Target, adenylate cyclase 2 from Rhodobacterales (possibly a single domain): MTHRLIIADDNAQFLEFVRTVAEGAGWVVTLCADGIELMAILEEMSDPALVLVDINMPNLDGVEVAWKLSDLAESAPARLRFITGGDPSNAIAARMIAKAREQDPGMTLFKPIPIDKLREVLAYEAEMLKEQFS

Starting binder, a nanobody: QVQLQESGGGLVQAGGSLRLSCTTSGFTSSIIRVSWFRQAPGEEREFVGAIRRIGGTTYYADSVKGRFTISRDNAKNTFYLQMNSLKTEDTAVYYCAANAEDRLTGRNSYYWGQGTQVTVSS

Structure prediction before any mutation:
Amino acid sequence: MTHRLIIADDNAQFLEFVRTVAEGAGWVVTLCADGIELMAILEEMSDPALVLVDINMPNLDGVEVAWKLSDLAESAPARLRFITGGDPSNAIAARMIAKAREQDPGMTLFKPIPIDKLREVLAYEAEMLKEQFS
Amino acid sequence: QVQLQESGGGLVQAGGSLRLSCTTSGFTSSIIRVSWFRQAPGEEREFVGAIRRIGGTTYYADSVKGRFTISRDNAKNTFYLQMNSLKTEDTAVYYCAANAEDRLTGRNSYYWGQGTQVTVSS
Repeated sequence: MTHRLIIADDNAQFLEFVRTVAEGAGWVVTLCADGIELMAILEEMSDPALVLVDINMPNLDGVEVAWKLSDLAESAPARLRFITGGDPSNAIAARMIAKAREQDPGMTLFKPIPIDKLREVLAYEAEMLKEQFS
Repeated sequence: QVQLQESGGGLVQAGGSLRLSCTTSGFTSSIIRVSWFRQAPGEEREFVGAIRRIGGTTYYADSVKGRFTISRDNAKNTFYLQMNSLKTEDTAVYYCAANAEDRLTGRNSYYWGQGTQVTVSS
């Protein structure tokens, strides 16, 4: 089963790091530079995917993306996790805002993400995508 | 550093109105978003609504949409939560919080106020 990863972050070097690790683990990766690009994909998405979204991005941030997911006519087949390089309080507030719109994001990833932690998360999420959407 | 203080809480009858204020100090130009949260006794803190400082876009929880309005007054460095058509289930401690960029590091952090009690009697 091919696993899809969509990652949104305004840091191109971080995007390339995640892409390289995920492709090496057999994932098909889509990169987004902001929340507008991410929302465009989520609106038309039909295949299950892991979505990693940075809380802080220009134009449309990750909190706003999570908020807007409940406006979609059909639930996107996505498992969502926030990424942040900032203060842990950002993750707490972001999760409370997402919960208000019935989104239940997974545990937040804190930058910098060690390569072994990223691999562990990808392996776990591959199993969760199979269980939730198969 | 951004600091926040809520005021305007109190006792109000159901169907009534109340306006809360969140006065900010420090580098208020670094504020990205001001949010209101509330916590009823024995419950988890929950989101009420938010406003972006630039552009003024507002977001509301479904339970308050149409009844609550968030606005700002830049001259007073103050954000408001106007609460109309209050219900007993709106009884809670209300907190404002600001997502703001730290000028020195460029990192964003949330800063929390201490809260103000709102009690809605039947």

The site combines target helices bearing Trp67, Ala93, Met96, Ile97 and Ala100 with a polar stretch that includes Asn56, Asp61 and Glu64. The binder's framework aromatics Phe37, Phe47 and Trp112 cover the hydrophobic part, while its Arg33 and Arg52 meet the acids. From CDR3, Asn108 and Tyr110 reach target Asn56, Asn90 and Ala93.

Residues are numbered sequentially along each chain, not by an antibody scheme. All structures and binding effects here are computed, not measured. Each design modifies the best so far, called the incumbent.

## Design 1: positions 99 and 109

Changing asparagine 99 to proline and serine 109 to tyrosine gives predicted binding about equal to that of the starting binder. Both CDR3 residues originally just graze the target. Pro99 makes no lasting contact, and Tyr109 only brushes target Asn56, Asp87 and Asn90. Despite new salt bridges from binder Arg107, the starting binder remains the incumbent.

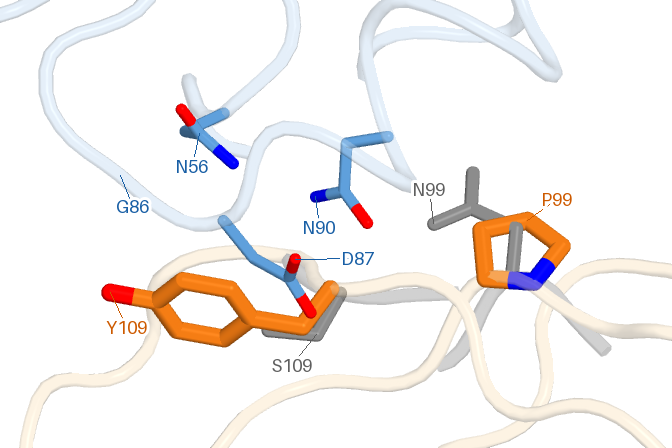
Asparagine 99 to proline and serine 109 to tyrosine, with old side chains in gray, new ones in orange, and target Asn56, Asp87 and Asn90 in blue. Each close-up shows one of several predicted models, with close polar atoms joined by dashes; the text follows the consensus of the predictions, so the two can differ.

## Design 2: position 33

With arginine 33 to histidine, predicted binding improves. This CDR1 position trades a salt bridge to target Asp61 for a hydrogen bond and adds packing against target Val63. Binder Ile32 and Tyr59 also settle against target Asp61 and Val63, respectively, suggesting that a shorter side chain lets its neighbours fit more closely. His33 is carried forward.

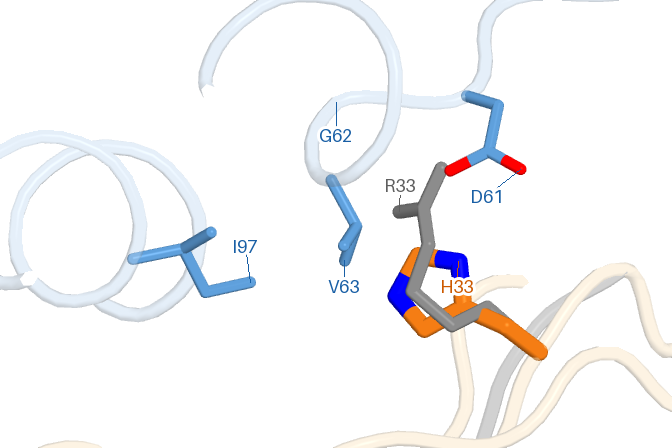
Arginine 33 to histidine, beside target Asp61, Val63 and Ile97.

## Design 3: position 101

Bearing the glutamate 101 to arginine substitution, the binder is predicted to bind less strongly than the incumbent. Glu101 in CDR3 only skims target Asn59, and the arginine finds no steady partner. The pose shifts, and binder Ile32 and Arg52 lose their contacts with target Asp61, so the cost may be indirect. Glu101 stays.

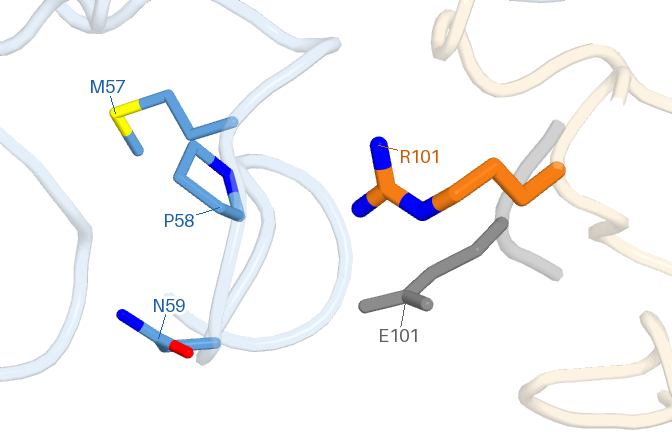
Glutamate 101 to arginine, near target Met57, Pro58 and Asn59.

## Design 4: position 103

Against the incumbent, arginine 103 to valine is predicted to be far worse. Arg103 in CDR3 has no stable contact with the target, yet the variant cannot be placed reliably. The contacts do not explain this result, and the substitution is dropped.

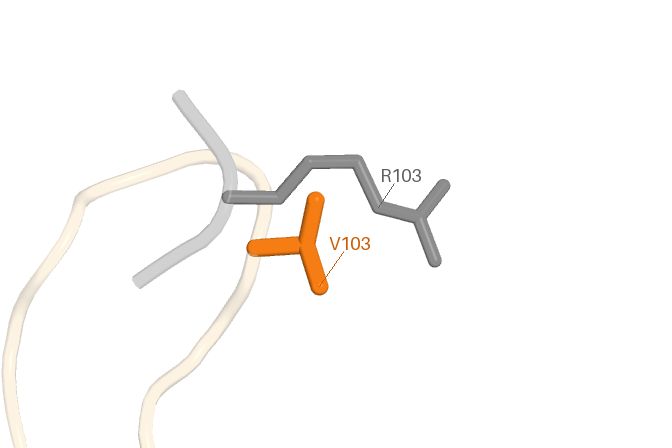
Arginine 103 to valine, with no target residue near enough to draw.

## Design 5: position 32

With isoleucine 32 to phenylalanine, modelled binding deteriorates. Ile32 in CDR1 rests against target Asp61, whereas the phenylalanine lies against target Asn59. The larger ring may fit poorly where the branched side chain sits, and Ile32 is kept.

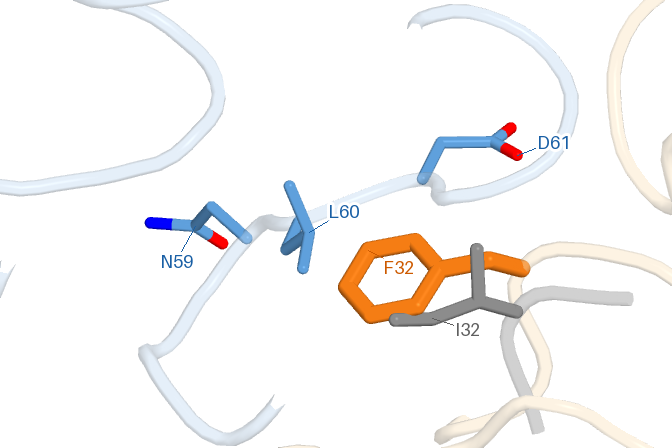
Isoleucine 32 to phenylalanine, beside target Asn59, Leu60 and Asp61.

## Design 6: positions 35 and 110

Carrying serine 35 to glycine and tyrosine 110 to arginine, the binder is expected to bind far less strongly. In the incumbent, Ser35 in CDR1 lightly touches target Ile97, and Tyr110 covers target Ala93. The variant has no dependable pose. A charge may be unwelcome on that nonpolar surface, or glycine may loosen the fold, but the effects cannot be separated. Neither substitution is kept.

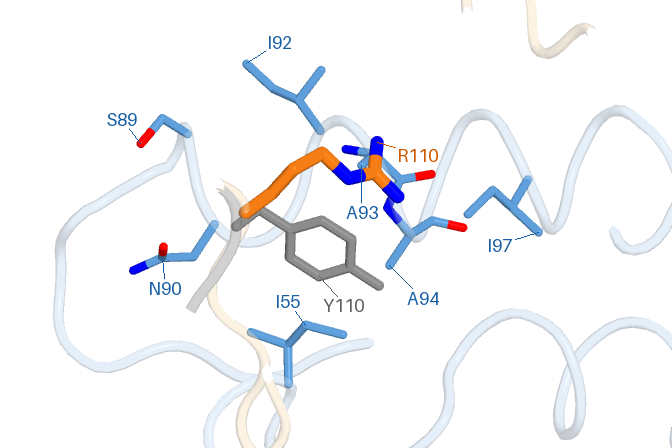
Tyrosine 110 to arginine, overlaid on the earlier pose near target Ile55, Asn90 and Ala93.

## Design 7: positions 104 and 108

Together, leucine 104 to serine and asparagine 108 to serine give better predicted binding than the incumbent. Position 104 in CDR3 has no steady target contact in either form. Ser108 keeps the backbone pairing with target Asn56, gives up hydrogen bonds to the target backbone at Met57 and Leu60, and bonds to target Asn90 instead. Neither substitution can be credited alone, and both are carried forward.

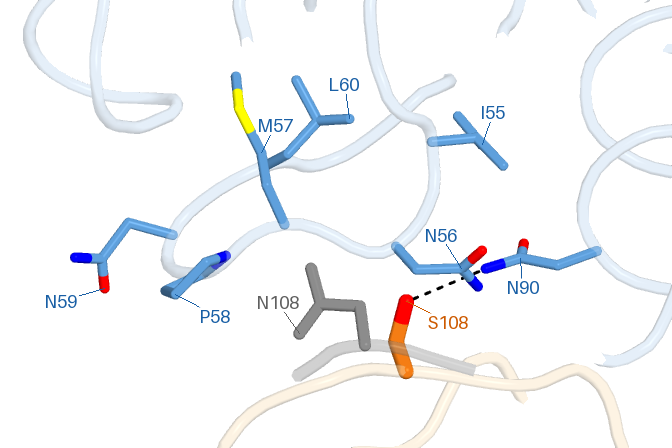
Asparagine 108 to serine, among target Asn56, Met57, Leu60 and Asn90.

## Design 8: positions 59 and 110

With tyrosine 59 to tryptophan and tyrosine 110 to asparagine, computed binding deteriorates sharply. In the incumbent, Tyr59 in CDR2 lies against target Val63 and Trp67, and Tyr110 against target Asn90 and Ala93. The variant yields no trustworthy pose. Enlarging one ring or removing the other could spoil this packing, and both tyrosines stay.

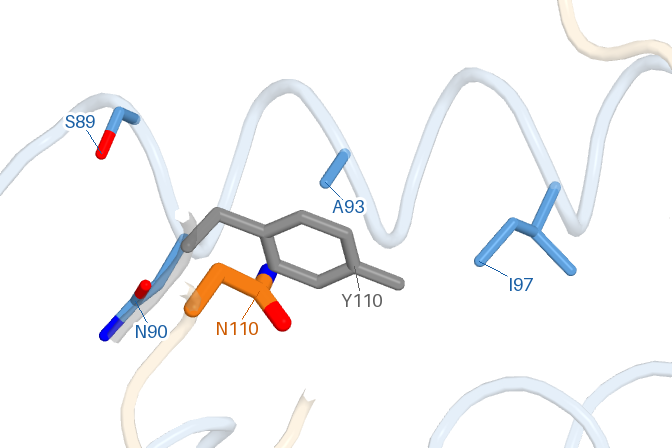
Tyrosine 110 to asparagine, near target Ser89, Asn90 and Ala93.

## Design 9: position 59

Bearing tyrosine 59 to asparagine, the binder is predicted to bind far less strongly. Again no reliable pose emerges, but here a single substitution is responsible. A small polar amide probably cannot replace the broad ring that covers target Val63 and Trp67. The incumbent stands.

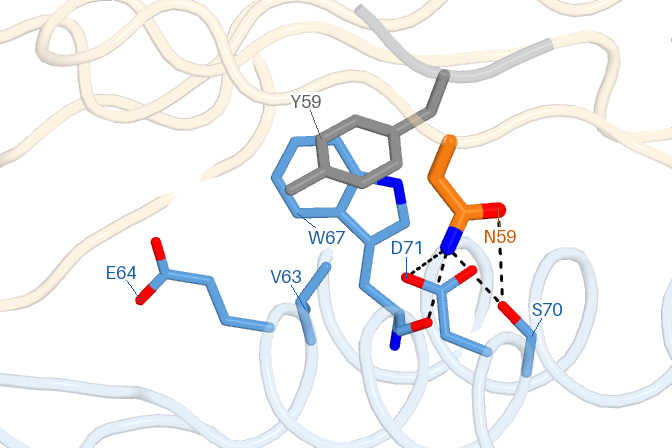
Tyrosine 59 to asparagine, beside target Val63, Glu64 and Trp67.

## Design 10: positions 99 and 108

Asparagine 99 to aspartate with serine 108 to lysine is predicted to be far worse than the incumbent. Position 99 loses its faint contacts with target Leu60 and Asn90. Lys108 bonds to the backbone of target Leu60 but forfeits the bonds to target Asn56 and Asn90, and binder Arg107 loses its salt bridge to target Asp10. The new charges may unsettle CDR3, and neither is kept.

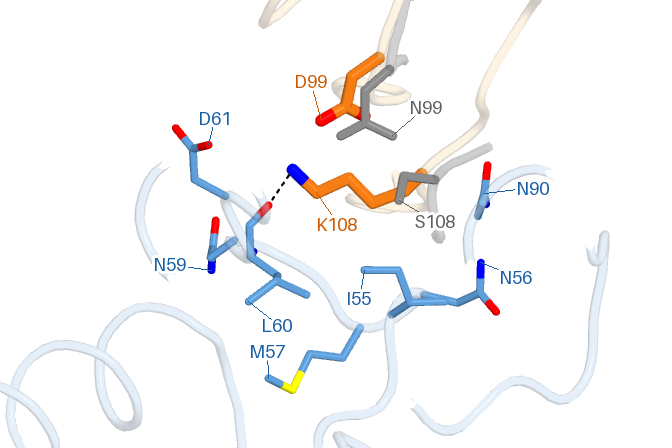
Asparagine 99 to aspartate and serine 108 to lysine, near target Asn56, Leu60 and Asn90.

## Design 11: positions 33 and 108

With histidine 33 to serine and serine 108 to asparagine, predicted binding improves greatly. Ser33 keeps the hydrogen bond to target Asp61 but leaves target Val63, which binder Phe47 and Ala50 now contact, perhaps because serine makes room. The restored Asn108 again bonds to the target backbone at Met57 and Leu60. Farther away, binder Glu44 gains a salt bridge to target Arg95, though some framework packing on target Met96 and Ile97 is lost. The gain belongs to the pair, and both substitutions enter the incumbent.

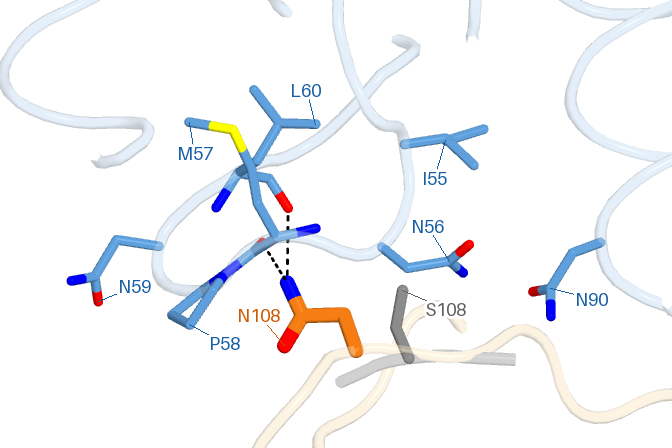
Serine 108 to asparagine, among target Asn56, Met57, Leu60 and Asn90.

## Design 12: positions 106 and 110

Carrying glycine 106 to aspartate and tyrosine 110 to asparagine, the binder is expected to bind much less strongly. Position 106 in CDR3 merely brushes target Pro58 either way. Tyr110 lies against target Ile55 and Ala93, whereas Asn110 contacts the target's polar Ser89 and Asn90. Lost hydrophobic packing is a plausible cause, although the aspartate may contribute. Both are dropped.

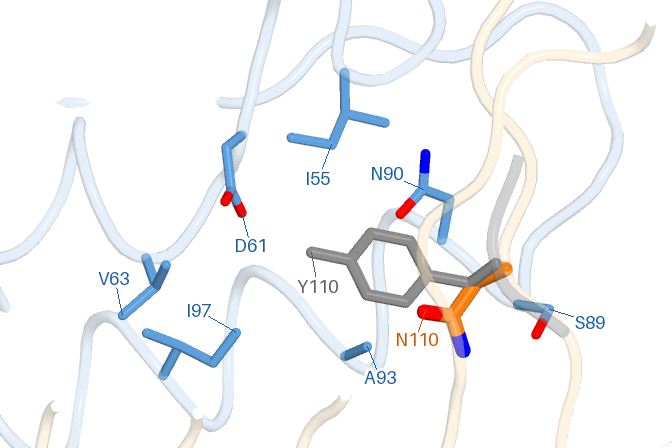
Tyrosine 110 to asparagine, near target Ile55, Ser89, Asn90 and Ala93.

## Design 13: positions 107 and 108

Compared with the incumbent, arginine 107 to leucine plus asparagine 108 to leucine gives far worse predicted binding. Arg107 forms salt bridges with target Asp10 and Asp54, while Leu107 has no lasting contact. Leu108 replaces the hydrogen bonds to target Asn56, Met57 and Leu60 with a backbone bond to target Asn90. Nonpolar side chains seem ill suited to these polar loops, and neither is kept.

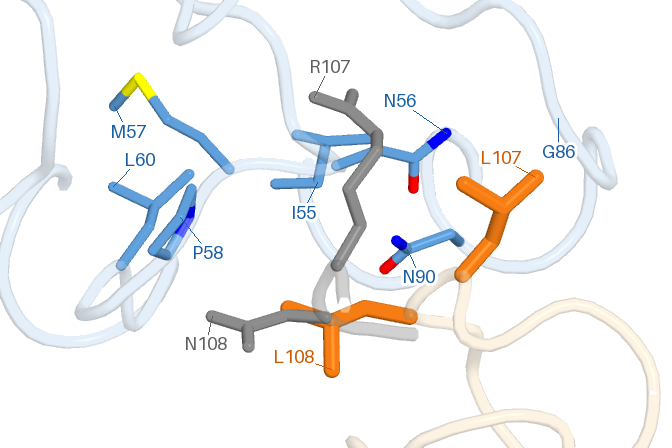
Arginine 107 to leucine and asparagine 108 to leucine, near target Asn56, Met57, Leu60 and Asn90.

## Design 14: positions 32 and 108

With isoleucine 32 to phenylalanine and asparagine 108 to glutamate, modelled binding deteriorates steeply. Phe32 makes no steady contact, so packing against target Asp61 disappears, as does binder Ser33's hydrogen bond to it. Glu108 still reaches target Asn56 and Leu60 but loses the backbone-to-backbone pairing and the bond to target Met57. Phenylalanine is already unfavorable in design 5, so the glutamate's share is uncertain. The incumbent stays.

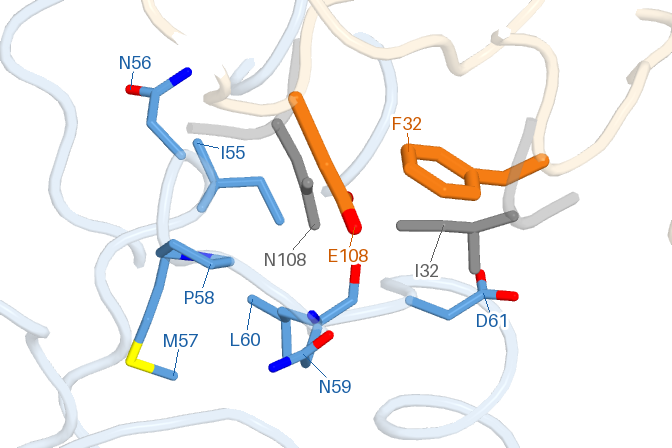
Isoleucine 32 to phenylalanine and asparagine 108 to glutamate, along the target loop from Ile55 to Asp61.

## Design 15: positions 52 and 106

Bearing arginine 52 to lysine and glycine 106 to asparagine, the binder is predicted to bind about as strongly as the incumbent. Arg52 in CDR2 bridges target Asp61 and Glu64, while lysine pairs only with Glu64, which may be enough. Position 106 still just grazes target Pro58. Neither substitution is adopted.

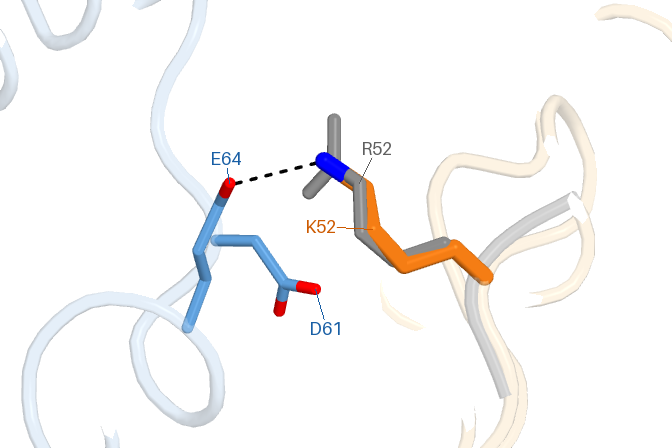
Arginine 52 to lysine, beside target Asp61 and Glu64.

## The final binder and what the target wants

The best overall is design 11: QVQLQESGGGLVQAGGSLRLSCTTSGFTSSIISVSWFRQAPGEEREFVGAIRRIGGTTYYADSVKGRFTISRDNAKNTFYLQMNSLKTEDTAVYYCAANAEDRSTGRNSYYWGQGTQVTVSS

It differs from the start by arginine 33 to serine and leucine 104 to serine. Its predicted binding is far better, and its interface is modelled with confidence.

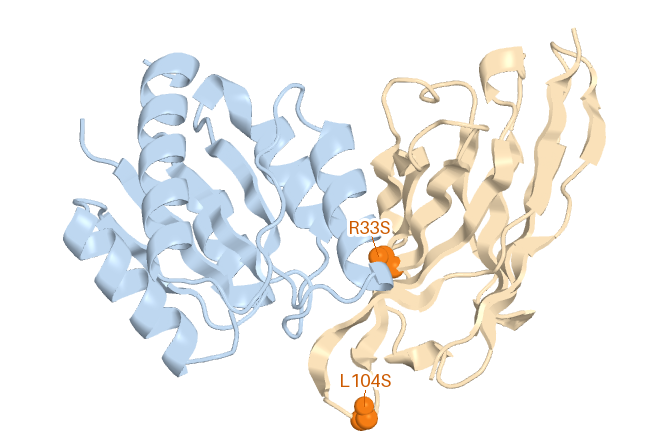
The final complex, with the target in pale blue, the binder in pale orange and side chains that differ from the start as orange spheres.

The predictions favor aromatic cover for the target's helices. Binder Phe47 and Tyr59 lie over target Val63 and Trp67, binder Phe37 over target Met96, and binder Tyr110 and Trp112 around target Ala93. The evidence is most direct for Tyr59, since Tyr110 is only replaced alongside other substitutions and the framework aromatics go untested.

The polar part of the site favors matched partners. Binder position 33 does best with a compact hydrogen-bonding residue facing target Asp61, and position 32 prefers isoleucine to phenylalanine. A positive residue at binder position 52 suits target Glu64, and binder Arg107 suits target Asp10 and Asp54. At binder position 108, a small neutral polar residue, asparagine or serine, preserves the backbone pairing with target Asn56.

The predictions disfavor designs that replace Tyr59 or Tyr110, put leucines at 107 and 108, or place a long charged side chain at 108. They also argue for care with binder Glu101 and Arg103, where the substitutions tried weaken predicted binding despite little direct contact.